The target was UPF0122 protein UU142 from Ureaplasma.

Target sequence: MLNKNKRWYLIALYDIYQGLLTTKQCEYFNLHYFKDLSFSEIAELKEISKSAISDCLNKVCDQLLKYEQALLIYEKNKKRNDLYTLINDSELVKKLKDI

Starting nanobody (VHH), numbered sequentially along the chain: EVQLLESGGGEVQPGGSLRLSCAASGFKFPPLYMSWYRQAPGKQREWVSTIMLFGSTYYAESVKGRFTISRDNAKNTLYLQMSSLRAEDTAVYYCAAFVYDDDDDDDDDDGLKDYWGQGTLVTVKP

This is the structural model for those sequences.
Amino acid sequence: MLNKNKRWYLIALYDIYQGLLTTKQCEYFNLHYFKDLSFSEIAELKEISKSAISDCLNKVCDQLLKYEQALLIYEKNKKRNDLYTLINDSELVKKLKDI
Amino acid sequence: EVQLLESGGGEVQPGGSLRLSCAASGFKFPPLYMSWYRQAPGKQREWVSTIMLFGSTYYAESVKGRFTISRDNAKNTLYLQMSSLRAEDTAVYYCAAFVYDDDDDDDDDDGLKDYWGQGTLVTVKP
């Protein structure tokens, strides 16, 4: 099994499940993972403790992993994409990817 | 060989609009995510916007509502539509791509590689 705490994997799960997170959780994720702010920089910007940011982002990561354990959307997408390589009809594949 | 080539920068009046383009090659498009960053003289590089593999978009608060990130998968091109431009938007704008490389699964750097363009200058005149 891949290291489930790897950055690329958490970002991939966020892409799928971000609609299940609160607005605050998404904001902190974006600041850290996309804006590249450290926990200290986010804490200063939001006027809260560094530990509050750390606790929030750890909870987000745990929630993303828990959602995937229950829903398997990432894993099923990966399996479907592997199967699409076996289909010799590019228009059908395009339609399947829209579902 | 990965290449990211920005274009579309130039001089514009306050309140004006520009569209930046970033032509990508050398990796499967779209990658895990792509971003625009900018750097004004004497300042640190600043995140502007991100578009994810499945199309979700995110914006820095300073540009939200004025800038729109998009892409054309058939042309392997990332865009930034900028409107209502202000003097503080003056900067060199960089395209970045964050590509997952599945062939280095034992690497501590997580297999996510970042690639950067050379930048395109946007100047908003007073």
């Amino acid at each position: 099994m891949l290291n489930k705490n790897k950055r690329w994997y958490l970002i991939a799960l966020y892409d799928i499940y971000q609609g299940l997170l609160t607005t605050k959780q998404c904001e902190y994720f974006n600041l850290h993972y996309f804006k590249d702010l450290s926990f200290s920089e986010i804490a200063e910007l939001k006027e809260i403790s560094k530990s509050a940011i750390s606790d929030c982002l750890n909870k987000v990561c745990d929630q993303l992993l828990k959602y995937e354990q229950a829903l398997l959307i990432y894993e099923k997408n990966k399996k479907r994409n592997d199967l699409y390589t076996l289909i010799n009809d590019s228009e059908l594949v395009k339609k399947l990817k829209d579902i | 060989e990965v290449q990211l080539l920005e274009s579309g920068g130039g001089e514009v009046q306050p309140g004006g609009s520009l569209r930046l383009s970033c032509a990508a090659s050398g990796f499967k498009f779209p990658p895990l995510y792509m971003s625009w960053y900018r750097q004004a003289p004497g300042k640190q590089r600043e995140w502007v916007s991100t578009i994810m593999l499945f199309g979700s978009t995110y914006y820095a608060e300073s540009v939200k509502g004025r800038f729109t990130i998009s892409r054309d998968n058939a042309k392997n091109t990332l865009y930034l539509q900028m409107s209502s431009l202000r003097a503080e938007d003056t900067a060199v704008y960089y395209c970045a791509a964050f590509v997952y490389d599945d062939d280095d699964d034992d690497d501590d750097d997580d297999g996510l590689k970042d690639y950067w363009g050379q930048g395109t200058l946007v100047t908003v005149k007073p």

Nothing here was measured experimentally; the structures and the effects on binding are all computational predictions.

The first mutant, Y33G+D110H, scored about level with the starting design. The binder's Tyr33, in CDR1, had rested against target Ile11 and Phe34, and its Asp110, in CDR3, against target Lys6. Neither replacement kept a steady contact, but the nanobody adopted a different pose, which may have offset the losses. The starting design remained the reference, the best design so far and the basis for further edits.

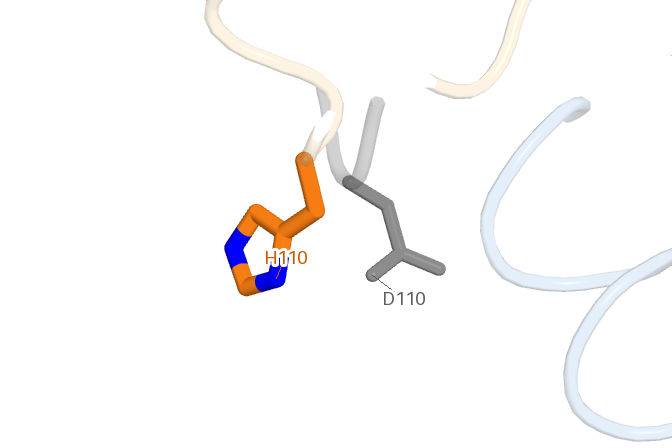
D110H, with the old binder laid onto the new pose and no target residue near enough to draw; close-ups show old side chains in gray, new ones in orange and target residues in blue. Throughout, dashed lines are the polar contacts of just the one model drawn; some don't hold up in repeat predictions, and the text doesn't count them.

M52L, in CDR2, gave a better predicted binder and became the reference. Methionine had touched target Ile11, Asp15 and Phe34. Leucine kept the latter two contacts, and the backbone of neighboring Leu53 gained a hydrogen bond to target Asp15. The shorter, less flexible side chain may have let the loop settle more favorably.

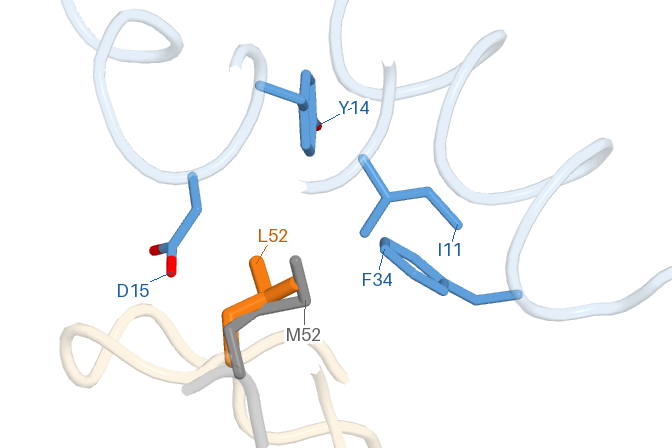
M52L with target Ile11, Tyr14, Asp15 and Phe34.

L32K+L53D scored far below the reference, and the mutant could not be placed reliably on the target. Leu32 in CDR1 had lain against target Trp8, Ile11 and Ala12, a nonpolar patch poorly suited to lysine. Aspartate at binder position 53 would also have brought a negative charge near target Asp15. Either mismatch could have been responsible.

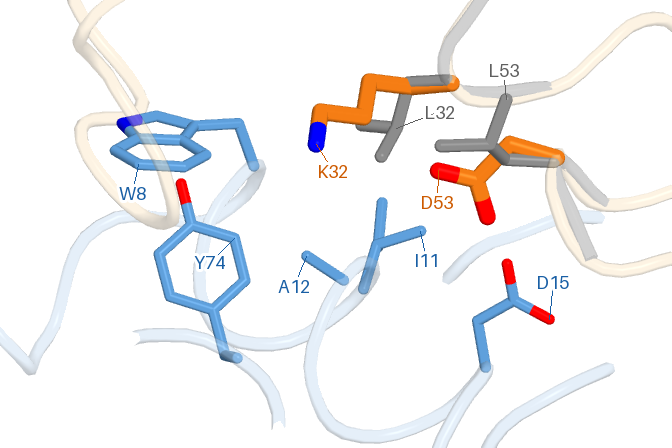
L32K+L53D laid onto the earlier design's pose, with target Trp8, Ile11, Ala12, Asp15 and Tyr74.

The CDR3 mutant L112Y was predicted to bind more weakly. Tyrosine met target Trp8 as leucine had, but the surrounding hydrogen bonds shifted: binder Tyr33 gained one to target Arg7, while binder Asp110 lost one to the backbone of that arginine. Accommodating the larger ring may have forced an unfavorable trade.

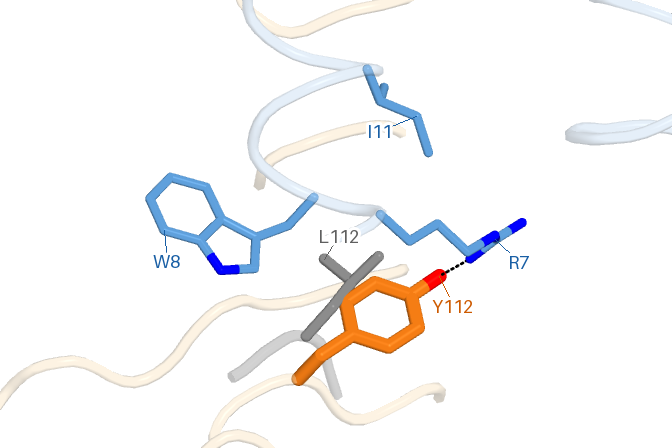
L112Y with target Arg7, Trp8 and Ile11.

Y33R+L52I was a much poorer predicted binder, with no dependable binding geometry. The binder's Tyr33 and Leu52 had both leaned on target Phe34, also reaching Ile11 and Asp15, respectively. Arginine put a charge into this largely nonpolar cluster, and isoleucine moved a branch closer to the backbone. Their effects could not be separated.

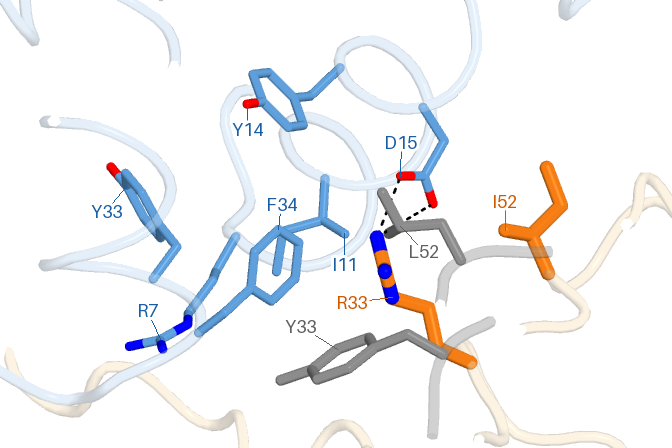
Y33R+L52I with the target's Arg7, Ile11, Tyr14, Asp15, Tyr33 and Phe34.

With L53R+D106W, predicted binding was essentially unchanged, and neither edit was kept. Arg53 preserved the hydrogen bond to target Asp15, plausibly because it came from the binder's backbone and needed no particular side chain. In CDR3, Asp106 had only grazed target Lys6, and tryptophan found no lasting partner. A new hydrogen bond from binder Ser56 to target Gln18 brought no net benefit.

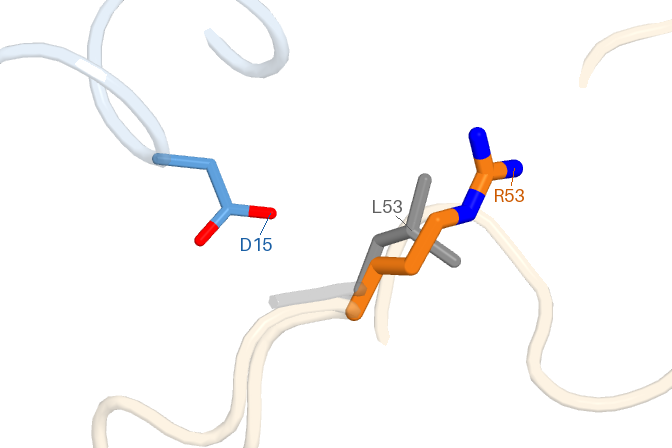
L53R with target Asp15.

L32V+D107L scored far below the reference and left the binding mode unresolved. Valine, though nonpolar, may have been too short to cover target Trp8, Ile11 and Ala12 as Leu32 had. The other edit removed the charge through which Asp107 in CDR3 had formed a salt bridge with target Lys6, so the blame could lie in either loop.

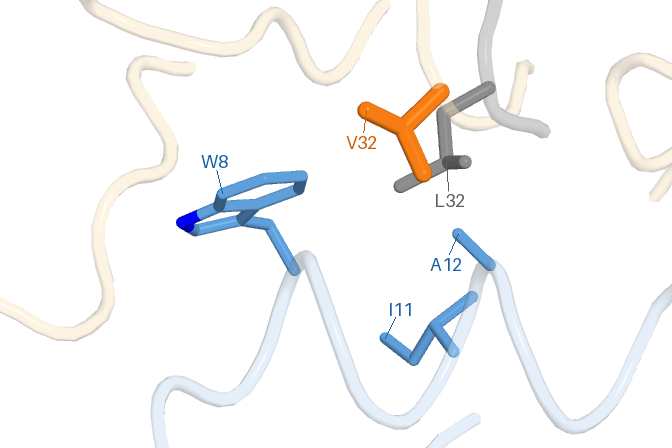
L32V with target Trp8, Ile11 and Ala12.

Y100W, in CDR3, made a poorer predicted binder. Both the old ring and the new one lay against target Trp8, so the contacts did not explain the difference. The bulkier indole may simply have fitted less well.

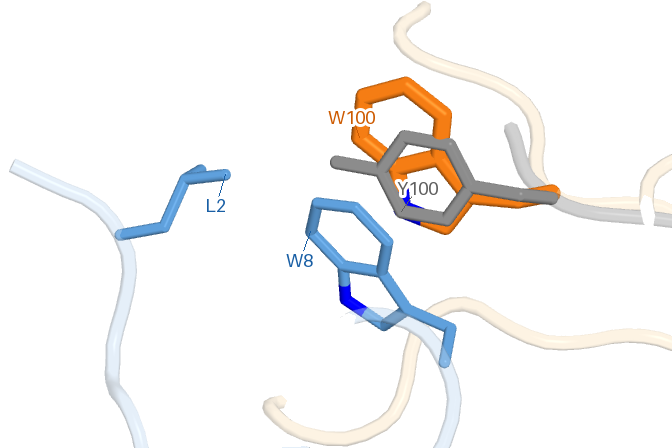
Y100W with target Leu2 and Trp8.

Y33E+L53V was predicted to bind far more weakly, and no convincing complex emerged. Glutamate offered a carboxylate where the binder's aromatic ring had covered target Ile11 and Phe34, and burying such a charge is usually costly. Valine could in principle have kept the backbone hydrogen bond from position 53 to target Asp15, although its branching may have altered the loop.

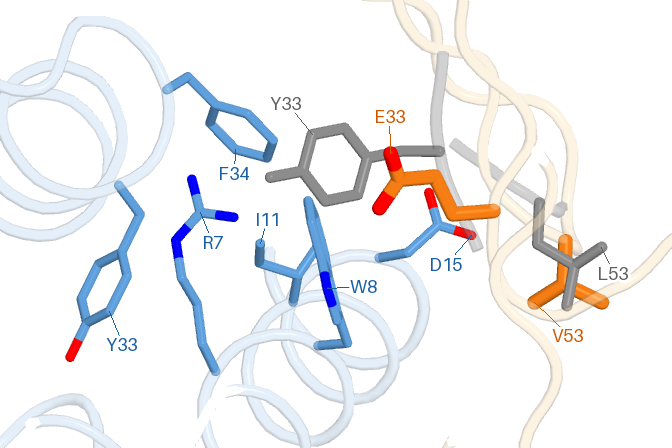
Y33E+L53V with the target's Arg7, Trp8, Ile11, Asp15, Tyr33 and Phe34.

The CDR3 mutant D110K+L112I also scored far below the reference, without a reliable pose. In the reference, Asp110 touched target Lys6 and Arg7, hydrogen-bonded to the backbone of Arg7 and Trp8, and bonded to Trp8 through its own backbone. Lysine reversed the charge beside these basic residues, while isoleucine reshaped the side chain with which Leu112 had met target Trp8. Both may have unsettled the loop.

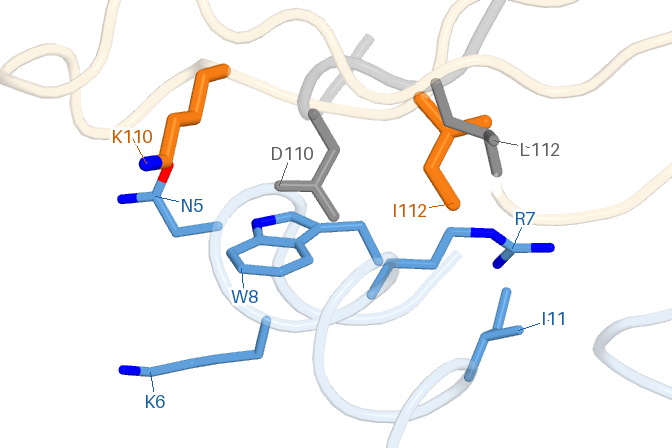
D110K+L112I with target Asn5, Lys6, Arg7, Trp8 and Ile11.

T50M+F54V produced a much poorer predicted binder whose placement was uncertain. Within CDR2, Thr50 had sat against target Phe34, while Phe54 had contacted target Asp15 and Ile16 and made a backbone hydrogen bond to Asp15. Methionine may have crowded the first site, or valine may have strained the backbone at the second.

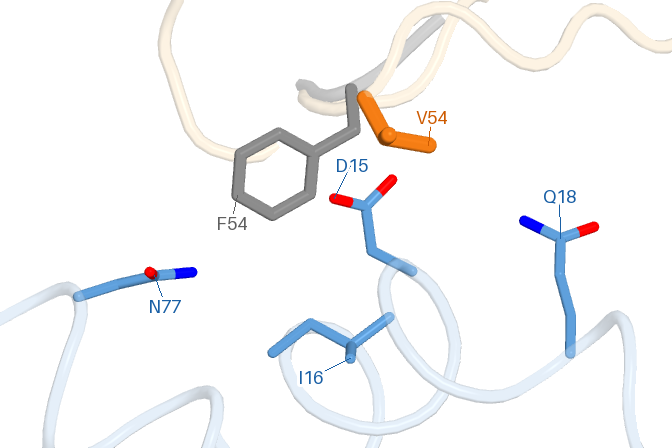
F54V with target Asp15, Ile16, Gln18 and Asn77.

T50Y+Y100W was predicted to bind far more weakly and had no well-defined pose. The edits changed the binder's contacts with target Phe34 and Trp8, respectively. Because Y100W alone had cost less, the additional loss pointed to T50Y, perhaps because a ring could not fit where the small threonine had been.

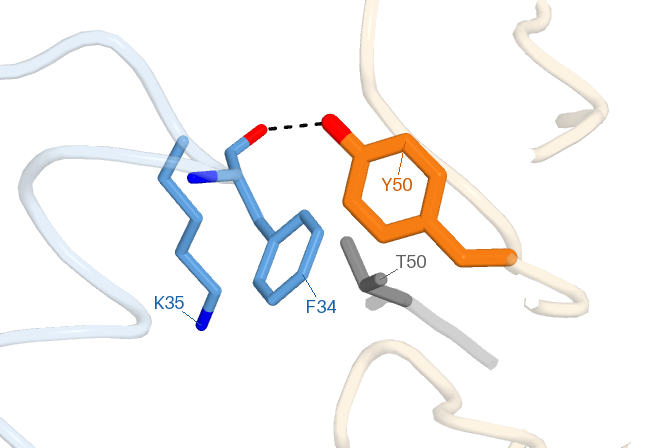
T50Y with target Phe34 and Lys35.

On its own, D110I scored below the reference, again with an uncertain placement. An isoleucine side chain cannot accept the hydrogen bonds that aspartate had made with the backbone of target Arg7 and Trp8, nor complement the nearby positive charge. This suggested that Asp110 helped anchor CDR3 in the reference pose.

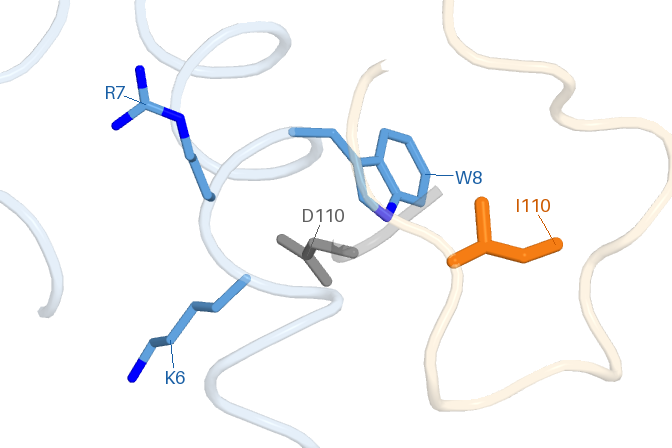
D110I with target Lys6, Arg7 and Trp8.

Y33P+D105S was a far poorer predicted binder and yielded no trustworthy complex. Asp105 in CDR3 had only brushed target Lys6, whereas proline removed the ring covering target Ile11 and Phe34 and constrained the CDR1 backbone. Proline was the likelier cause, though it was not tested alone.

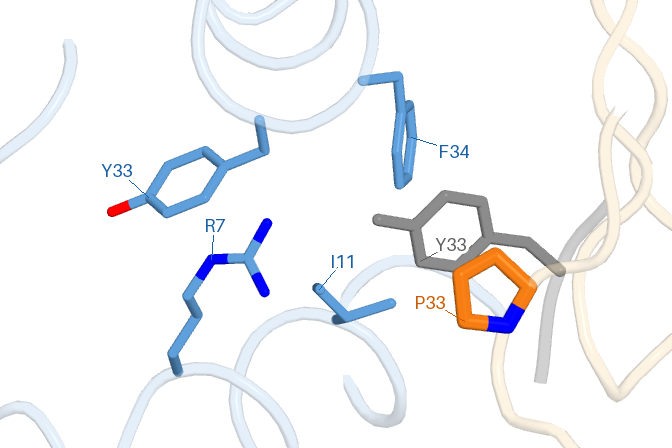
Y33P with the target's Arg7, Ile11, Tyr33 and Phe34.

F54G+D114R scored above the reference, and both edits were carried forward. Gly54 gave up the phenylalanine's packing against target Asp15 and Ile16 but retained the backbone hydrogen bond to Asp15, although binder Leu53 lost its own. In CDR3, Asp114 had lacked a steady partner, and arginine now formed a salt bridge with target Asp36. The gain could have come from that charge pairing, from glycine's backbone freedom, or from both.

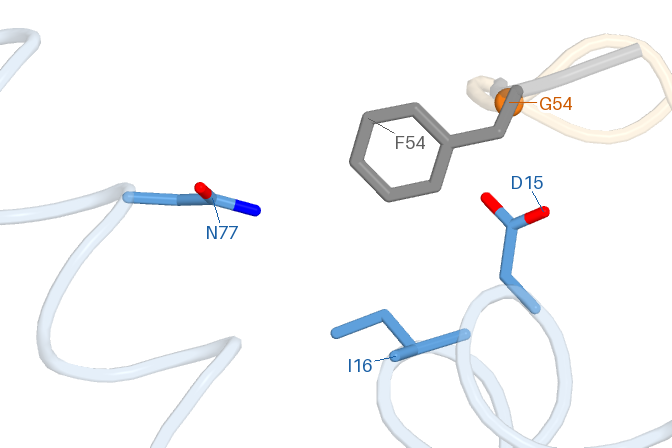
F54G with target Asp15, Ile16 and Asn77.

Y58L+Y100M was predicted to bind more tightly and became the reference in turn. Leu58 in CDR2 kept the tyrosine's contacts with target Asn30 and Phe34 but not Tyr14, and Met100 stayed against target Trp8. Binder Ser56 gained a hydrogen bond to target Gln18. Meanwhile, binder Leu52 lost a contact with target Tyr14, and binder Asp110 lost its contact with target Lys6 and its bond to the Arg7 backbone. The slimmer nonpolar side chains may have improved the fit enough to outweigh these losses.

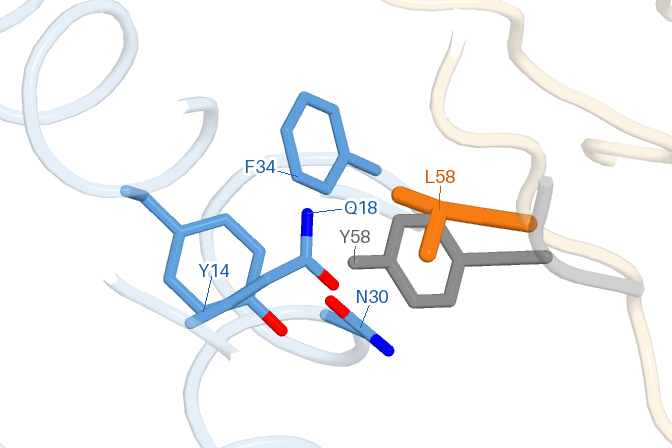
Y58L with target Tyr14, Gln18, Asn30 and Phe34.

S56R+R114M scored below this reference. In CDR2, Arg56 traded serine's hydrogen bond with target Gln18 for packing against it and a bond to the backbone of target Asp15. Met114 lost the salt bridge to target Asp36 and found nothing in its place. The result was consistent with a useful role for that bridge, though the edit at position 56 may also have mattered.

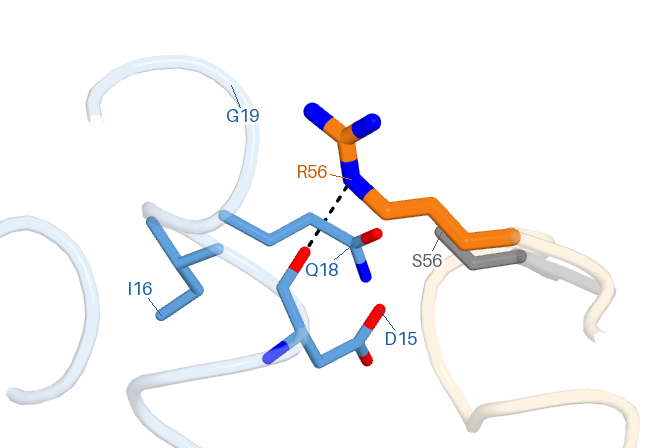
S56R with target Asp15, Ile16, Gln18 and Gly19.

Y33R+L58S was a much poorer predicted binder. Arg33 still touched target Phe34 and hydrogen-bonded to its backbone but no longer reached Ile11, while Ser58 scarcely met target Asn30 and Phe34. Binder Leu52 picked up target Ile11, and binder Ser56 gained hydrogen bonds to target Asp15, but binder Tyr37 and Arg114 both lost their links to target Asp36. The new contacts apparently could not repay those losses and the thinner nonpolar cover.

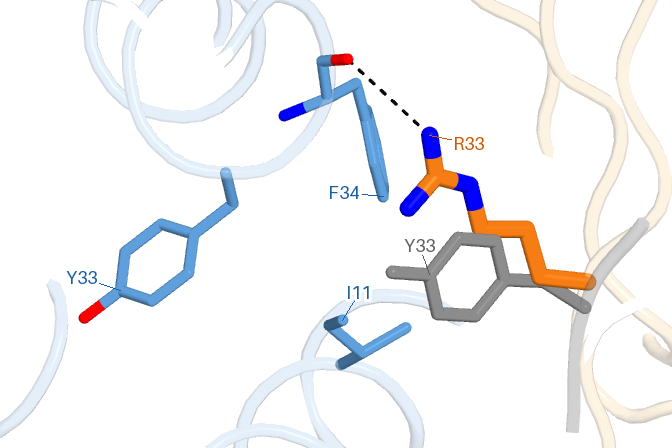
Y33R with the target's Ile11, Tyr33 and Phe34.

The best design overall therefore carried M52L+F54G+Y58L+Y100M+D114R. It scored far above the starting design, and its interface was predicted with moderate confidence.

Final sequence: EVQLLESGGGEVQPGGSLRLSCAASGFKFPPLYMSWYRQAPGKQREWVSTILLGGSTLYAESVKGRFTISRDNAKNTLYLQMSSLRAEDTAVYYCAAFVMDDDDDDDDDDGLKRYWGQGTLVTVKP

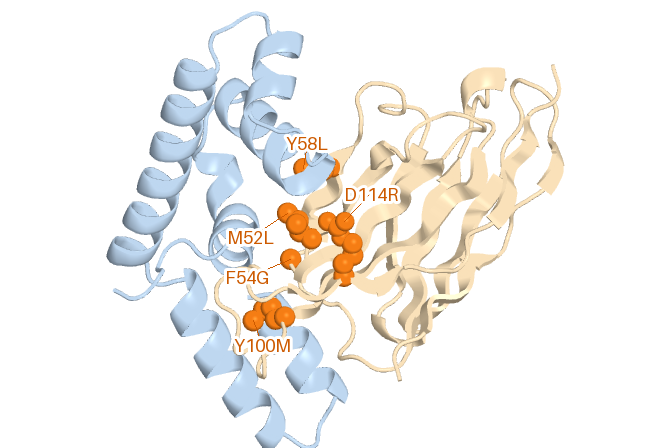
The final complex, with the target in pale blue, the binder in pale orange and the side chains that differ from the start as orange spheres.

The predictions favored a binder that covered two nonpolar areas of the target with closely fitting side chains. Around target Trp8, Ile11 and Ala12, these were the binder's Leu32, Met100 and Leu112. Around target Phe34, they were the binder's aromatic Tyr33 and framework Trp47, a small Thr50, and leucines at positions 52 and 58, with Tyr33 also reaching across to target Ile11.

Around these areas, the favored design offered matched polar partners: Asp110 beside target Arg7, the Gly54 backbone for target Asp15, Ser56 for target Gln18, and both Arg114 and framework Tyr37 for target Asp36.

The predictions disfavored tryptophan at binder position 100, tyrosine at 112 and isoleucine at 110, each tested alone. Less directly, paired edits argued against charge or shortening at 32, charge or proline at 33, bulk at 50, serine at 58 and loss of the positive charge at 114. Overall, they favored snug nonpolar packing bordered by complementary charges and hydrogen bonds over added bulk.